# Reshaping a nanobody interface on a SnoaL-like protein

The surface this nanobody covers, on a SnoaL-like protein from Solirubrobacter, takes in a helix rich in charged residues, a short loop flanked by strands, and a neighboring stretch of sheet. All structures and effects described here come from computation, not experiment.

Target sequence: MTNDRVAVATLIARLYELLDEQRFDELDSVYADDAVLRFPNGELRGLTEVTAKARARAEQYPRMQHLNTDLRVEVDGDRAHGRSNHLAIHFEASGKRYDAGLVHHFEAARTAVGWRLVRVTGDLVWST

Starting nanobody: EVQLVESGGGLVQAGGSLRLSCVASGITFSNIELAWYRQPPGNERDWVATIEGKYTFYADSVKGRFTVSRDNAKNTLYLQMNSLEPEDTATYYCWDFWRHIWGQGTLVTVSS

A model of the two together, with the target as the first chain:
Amino acid sequence: MTNDRVAVATLIARLYELLDEQRFDELDSVYADDAVLRFPNGELRGLTEVTAKARARAEQYPRMQHLNTDLRVEVDGDRAHGRSNHLAIHFEASGKRYDAGLVHHFEAARTAVGWRLVRVTGDLVWST
Amino acid sequence: EVQLVESGGGLVQAGGSLRLSCVASGITFSNIELAWYRQPPGNERDWVATIEGKYTFYADSVKGRFTVSRDNAKNTLYLQMNSLEPEDTATYYCWDFWRHIWGQGTLVTVSS
């Protein structure tokens, strides 16, 4: 339904808002407890590991911006999947910049408290 | 130019230990995110471990047995592999995430 598609898109946007603003205590509002993240630099299982990785990123790169574009969302009952182009911009404290371009794949599930991401996969296209 | 060179592989009995090294040249290690991958014979490369700043992350298959670390003064990444199993037999690679640079690999063979 159109409302579900919007809800999932909003969930994905909120994820990157939380990461960019370093609101790591609120990641349970976007991730399921058993969420799985899979990226070229690792696989993370469960909210505890996902949150630890996010904190590690912020410690290494005090300023970050995640741009998530060209999002397509398809809903099938209580499950949804999304695909986007993703540009992640990272600055070290020194000011040195690192960028990565990826394709992200999202899986979400409807829960009693709303939609939650259950899987995020990133396929690296380029980095600098 | 940036190069990564792995060493420390060899033949070891099941239950044994090995320490792999990856020496970087042409860069300062404090600015890189490094990972270990492995490629079992006839299979795809699989992620093993990542060090990012002071944080470490491990594949489920190696948690508790392998430890990744680095010595920035020596520009060297390490992988301490304990309690080795035949399934750990693979060519091990170190990988620079941001520069997309792979080493040439070092072979680890674990015999029963």

Numbering is sequential along each chain, with no antibody scheme applied. Mutations always refer to the binder. Each mutant is built on and compared with the current lead, initially the starting nanobody.

## 1. K54N + F97Y

The K54N + F97Y variant is predicted to bind the target about equally, and the lead stands. In CDR2, N54 gives up the lysine's salt bridge to target E59, suggesting that this bridge is dispensable. In CDR3, Y97 keeps the phenylalanine's contacts with target N41, L124 and S127.

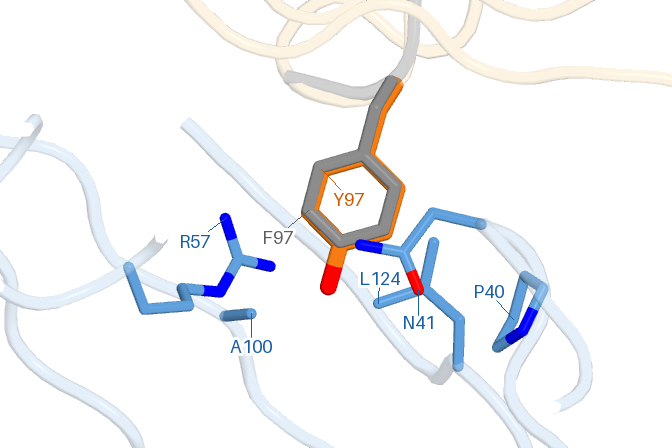
F97Y near target N41 and L124, with the old side chain gray, the new one orange and target residues blue. In every panel, a dashed line is a polar contact in that particular model; the text counts only contacts that most of the models share.

## 2. F57W + F97L + H100N

Taken together, F57W + F97L + H100N are predicted to favor binding, and this mutant becomes the current lead. In CDR2, W57 lies against target L44 and K53, though it loses A52 and A56. L97 keeps only its backbone hydrogen bond to target S127, and N100 in CDR3 nearly leaves the surface. Binder E33, E52 and W95 gain packing on target N41, Q60 and L124, respectively. The benefit may come from this resettling, but no single mutation can be credited.

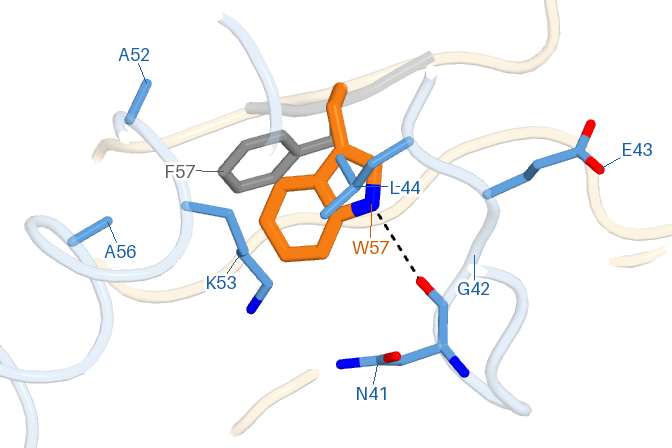
F57W beside target L44, A52, K53 and A56.

## 3. I32P + W57H

Carrying I32P + W57H, the modelled complex appears as stable as the current lead, which stays. In CDR1, isoleucine only grazes the target, whereas P32 nestles against target Q60, Y61 and Y98. The smaller H57 loses target K53, keeps L44 and hydrogen-bonds to the E43 backbone. A gain and a loss may be cancelling.

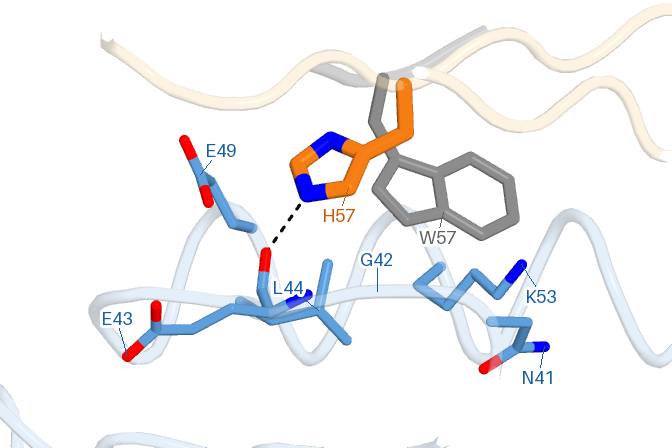
W57H beside target E43, L44 and K53.

## 4. E52Q + N100H

With E52Q + N100H, the binder is predicted to bind far worse, and both are dropped. E52 in CDR2 forms salt bridges with K53 and R57 on the target helix. Neutral glutamine substitutes hydrogen bonds to target K53 and Q60. H100 regains its bond to target S127, while L97 loses its own. Removing the charge opposite two basic residues is the likelier cause.

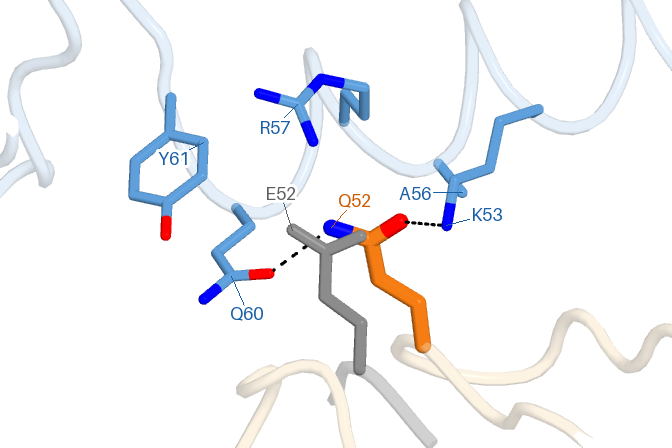
E52Q among target K53, R57 and Q60.

## 5. S30D + T56E

The S30D + T56E variant is predicted to bind better and takes over as lead. D30 in CDR1 forms a salt bridge with target K96, where serine had no lasting contact. Position 56 in CDR2 makes no stable contact before or after. Binder T50 and L97 also gain packing on target N41, although E33 loses its bridge to target K53. The new charge pair plausibly helps, but it is not isolated.

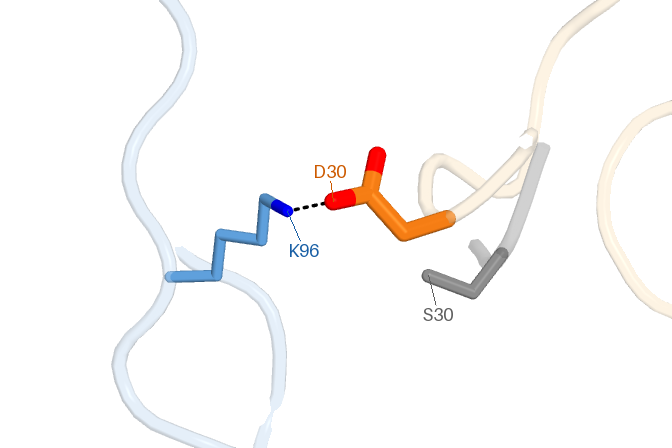
S30D and target K96, with the old binder laid onto the new pose.

## 6. G53N + K54R + Y55N

As a set, G53N + K54R + Y55N appear binding-neutral in the prediction and are not kept. These CDR2 residues face the end of the target helix. N53 gains a backbone hydrogen bond to target Q60, while R54 and N55 both lose target E59. N55 still rests on target A56. The E59 contacts again look expendable.

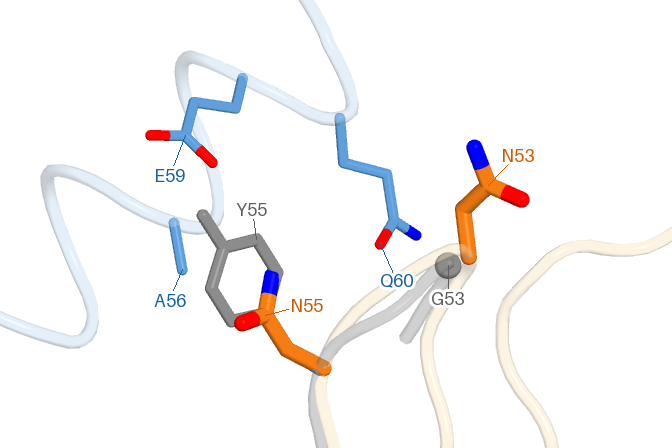
Y55N and G53N near target A56, E59 and Q60.

## 7. D30S + W57F

Carrying D30S + W57F, the modelled complex appears less stable than the current lead, so both reversions are discarded. S30 loses the bridge to target K96, and binder L97 slips off target N41. F57 keeps the tryptophan's partners and adds target A56, so the contacts give no clear reason to blame the smaller ring.

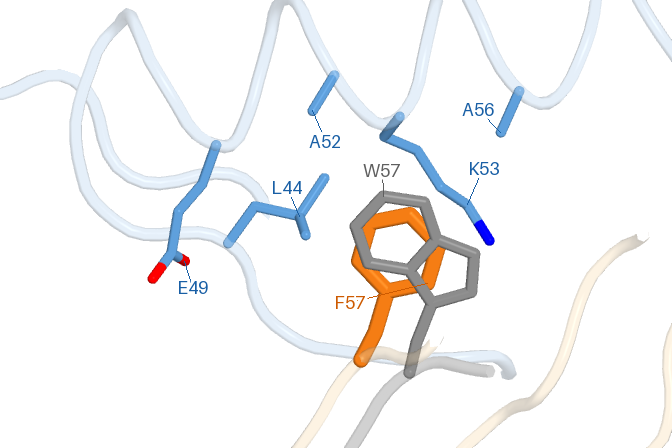
W57F against target L44, A52, K53 and A56.

## 8. D30N + L97R

As for D30N + L97R, predicted binding ends up far worse, and the lead is unchanged. The mutant cannot be placed reliably on the target, so its contacts are unknown. Asparagine lacks the charge that paired with target K96, and arginine brings a long cation where leucine met target N41. Either could contribute.

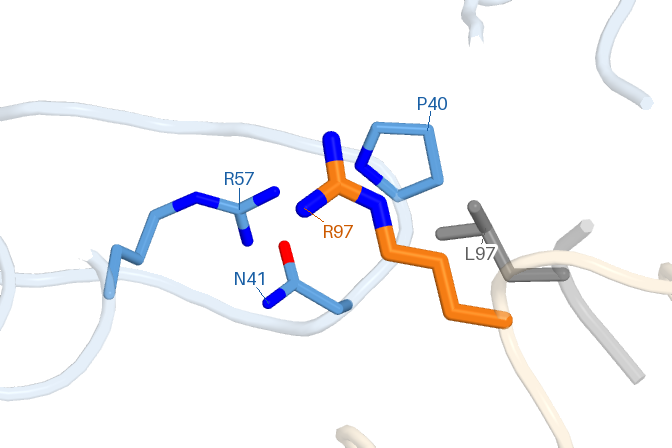
L97R near target P40, N41 and R57.

## 9. Y55A + W57T

The Y55A + W57T variant is expected to bind far worse and is set aside. The two CDR2 rings cover target L44 and the helix at A52, K53, A56 and E59. Alanine and threonine hardly reach the surface, and binder K54 loses its bridge to target E59. Since N55 was tolerated in mutant 6, losing W57, or both rings at once, likely explains the drop.

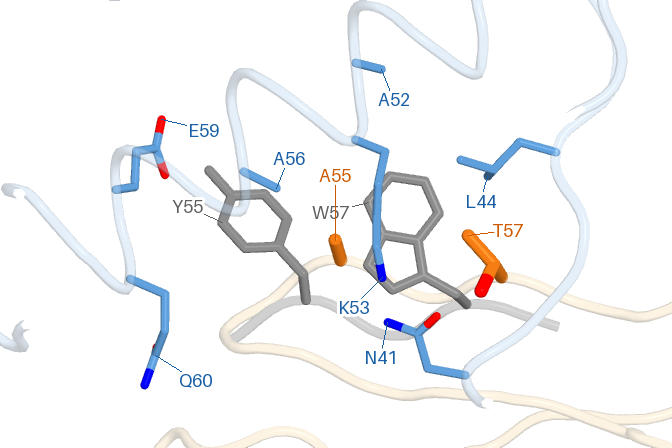
W57T and Y55A facing target L44, A52, K53, A56 and E59.

## 10. E52V + L97G

In combination, E52V + L97G are predicted to disfavor binding strongly, and neither is retained. No trustworthy binding geometry emerges. Valine cannot pair with target K53 and R57, echoing mutant 4, while glycine removes the side chain that touched target N41 and may loosen CDR3.

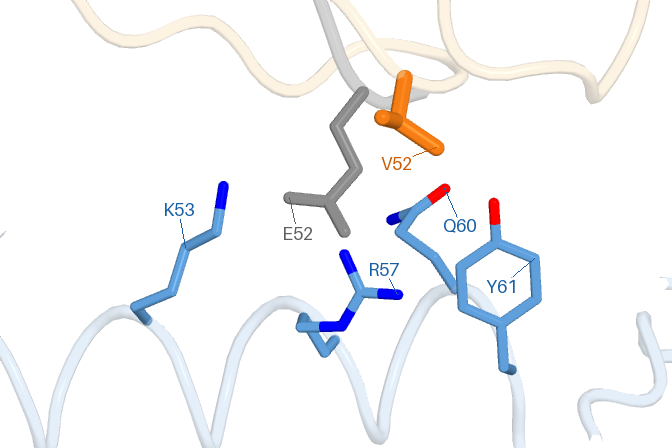
E52V laid onto the earlier design's pose, near target K53 and R57.

## 11. I32P + G53R

Carrying I32P + G53R, the modelled complex appears more stable, making this the current lead. Both old residues merely brush target Q60. P32 now fits against target Q60, Y61, E92 and Y98, and R53 adds a backbone hydrogen bond to target Q60 and a salt bridge to target E92. The pair seems to fill an underused patch, and proline may also stiffen CDR1.

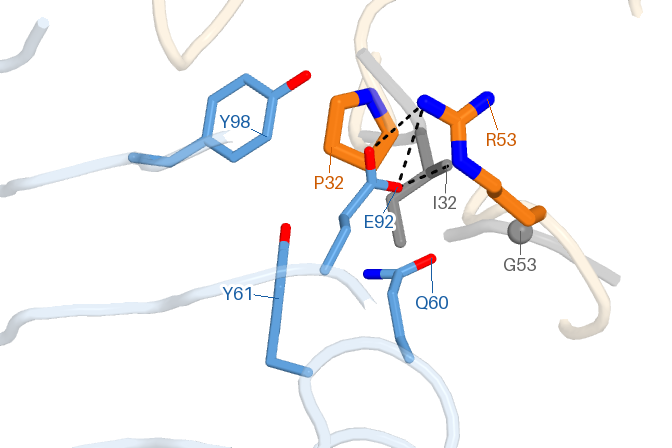
I32P and G53R beside target Q60, Y61, E92 and Y98.

## 12. Y55W + W57Y

With Y55W + W57Y, the binder is expected to bind worse, and the lead holds. W55 still covers target A56 and E59 but loses the tyrosine's hydrogen bond. Y57 keeps only target K53, giving up L44, A52 and A56. Aromatic character alone seems insufficient, and ring shape probably matters too.

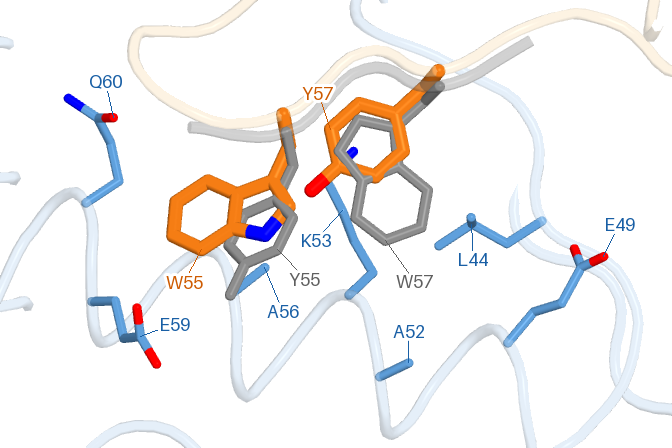
W57Y and Y55W along target L44, A52, K53, A56 and E59.

## 13. P32Y + W57D + N100L

The P32Y + W57D + N100L variant is predicted to bind far worse and is rejected. Its placement is too uncertain to read contacts from. Tyrosine may crowd the proline's niche, and aspartate puts a charge on the largely nonpolar patch around target L44. N100 had little contact to lose.

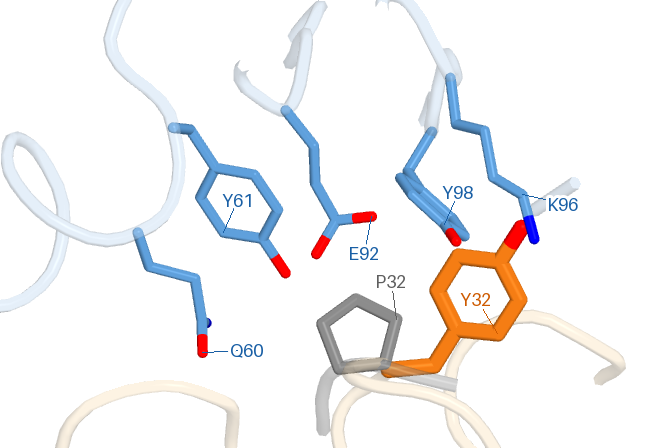
P32Y laid onto the earlier design's pose, near target Q60, Y61, E92 and Y98.

## 14. N31A + R53T + W98Y

Together, N31A + R53T + W98Y appear neutral for predicted binding, leaving the lead in place. Position 31 in CDR1 loses only a faint touch on target Y98. T53 gives up target E92 but hydrogen-bonds to target Q60. In CDR3, the new tyrosine loses target Y61 and A100, hydrogen-bonds to target H90, and preserves the backbone bonds to target S127 and T128. Either ring seems able to serve here.

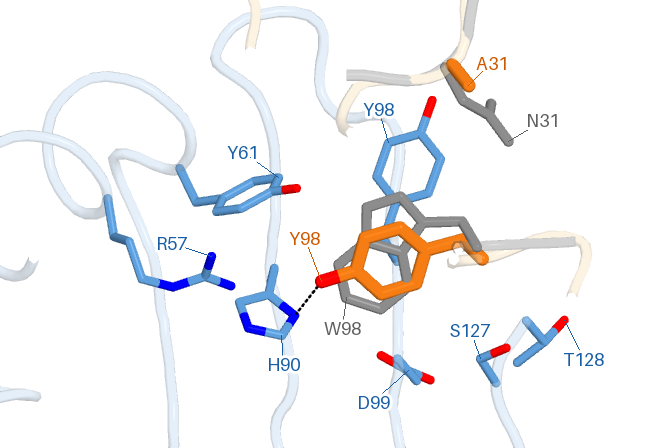
W98Y and N31A near target Y61, H90, Y98, S127 and T128.

## 15. N31Y + T50I

Carrying N31Y + T50I, the modelled complex appears far less stable than the current lead, which remains. Y31 gains packing on target Y98, but I50 in CDR2 lacks the hydroxyl that bonded to the target N41 backbone. The binder shifts, and framework W47 loses its packing on that residue. The missing hydroxyl may unseat the binder, though the bulkier Y31 could also push it.

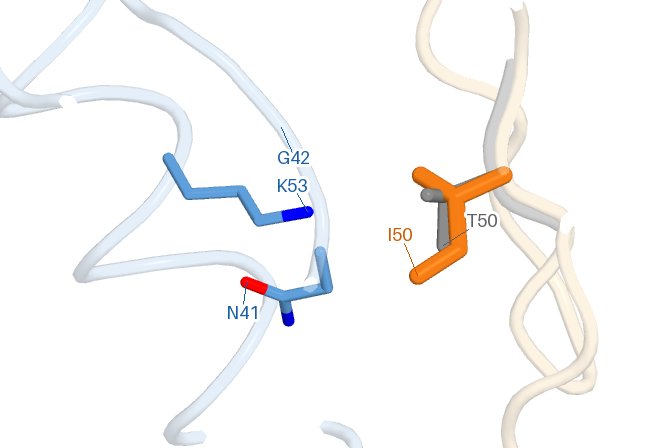
T50I beside target N41, G42 and K53.

## 16. P32I + E52L + W57F

As for P32I + E52L + W57F, modelled binding ends up far worse, and none is kept. I32 retains only target Y61, and F57 only target K53. L52 lies against the helix but cannot form the bridges to target K53 and R57. Binder R53 also loses its bonds to target Q60 and E92. As in mutants 4 and 10, replacing E52 accompanies a large predicted loss, though never as a lone mutation.

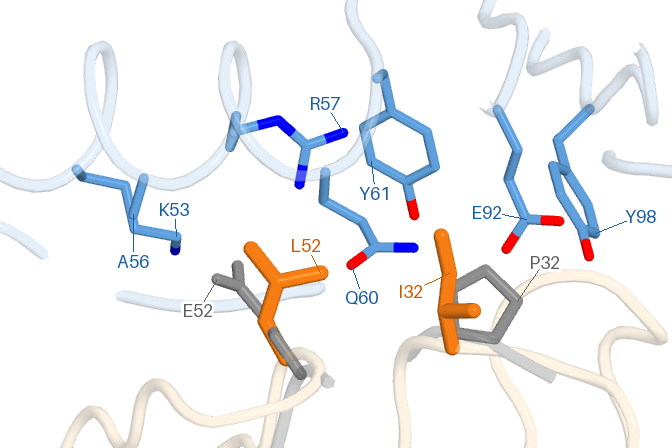
E52L and P32I near target K53, R57, Q60, Y61 and Y98.

## 17. R53G + W57S

The R53G + W57S variant is expected to bind worse and is not adopted. Glycine loses the bonds to target Q60 and E92, and serine is too short to cover target L44 and the helix. Binder D30 regains a bridge to target K96, which had lapsed in the lead, but apparently cannot compensate.

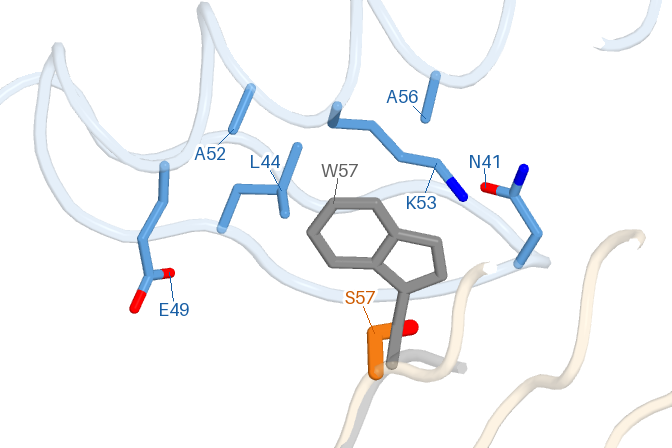
W57S facing target N41, L44, A52, K53 and A56.

## 18. E33D + R53K

Taken as a pair, E33D + R53K are predicted to be binding-neutral, and the lead stays. In CDR1, D33 keeps the salt bridge to target R57 and trades a hydrogen bond with target N41 for one with Y61. The new lysine retains the backbone bond to target Q60 but misses E92. As in mutant 14, that bridge looks optional.

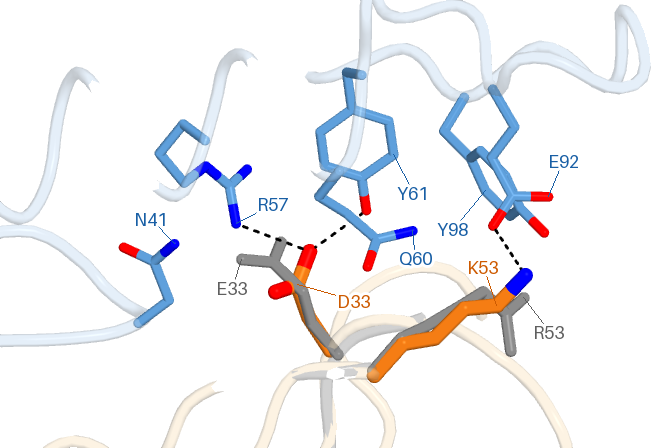
E33D and R53K near target N41, R57, Q60, Y61 and E92.

## The resulting design

The best design is mutant 11, carrying S30D + I32P + G53R + T56E + F57W + F97L + H100N. It is predicted to bind far better than the start, with a confidently modelled interface.

Final nanobody: EVQLVESGGGLVQAGGSLRLSCVASGITFDNPELAWYRQPPGNERDWVATIERKYEWYADSVKGRFTVSRDNAKNTLYLQMNSLEPEDTATYYCWDLWRNIWGQGTLVTVSS

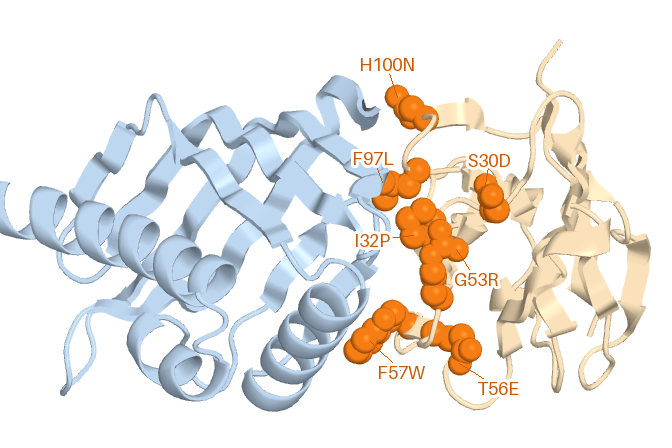
The whole final complex, with the target pale blue, the binder pale orange and side chains that differ from the start as orange spheres.

## What this target wants from a binder

Because mutations were made in groups, preferences at single positions are inferences. Against the target helix, the predictions favor acidic residues: binder E52 paired with target K53 and R57, and glutamate or aspartate at 33 paired with target R57. They favor a broad ring at binder 57, preferably tryptophan, covering target L44 and the helix, with Y55 alongside.

Near target Q60, Y61 and Y98, they favor a compact proline at binder 32 and a polar residue at 53 whose backbone bonds to target Q60. The target's P40 and N41 loop is held by binder Y37, W47, T50, W95 and L97, with a hydroxyl apparently preferred at 50. On the sheet, an aromatic at binder 98 keeps backbone bonds to target S127 and T128.

The outer salt bridges to target E59 and E92 appear optional, and the one to K96 comes and goes. The predictions argue against neutralizing binder E52, placing small or acidic residues at 57, making 50 nonpolar, or putting arginine or glycine at 97.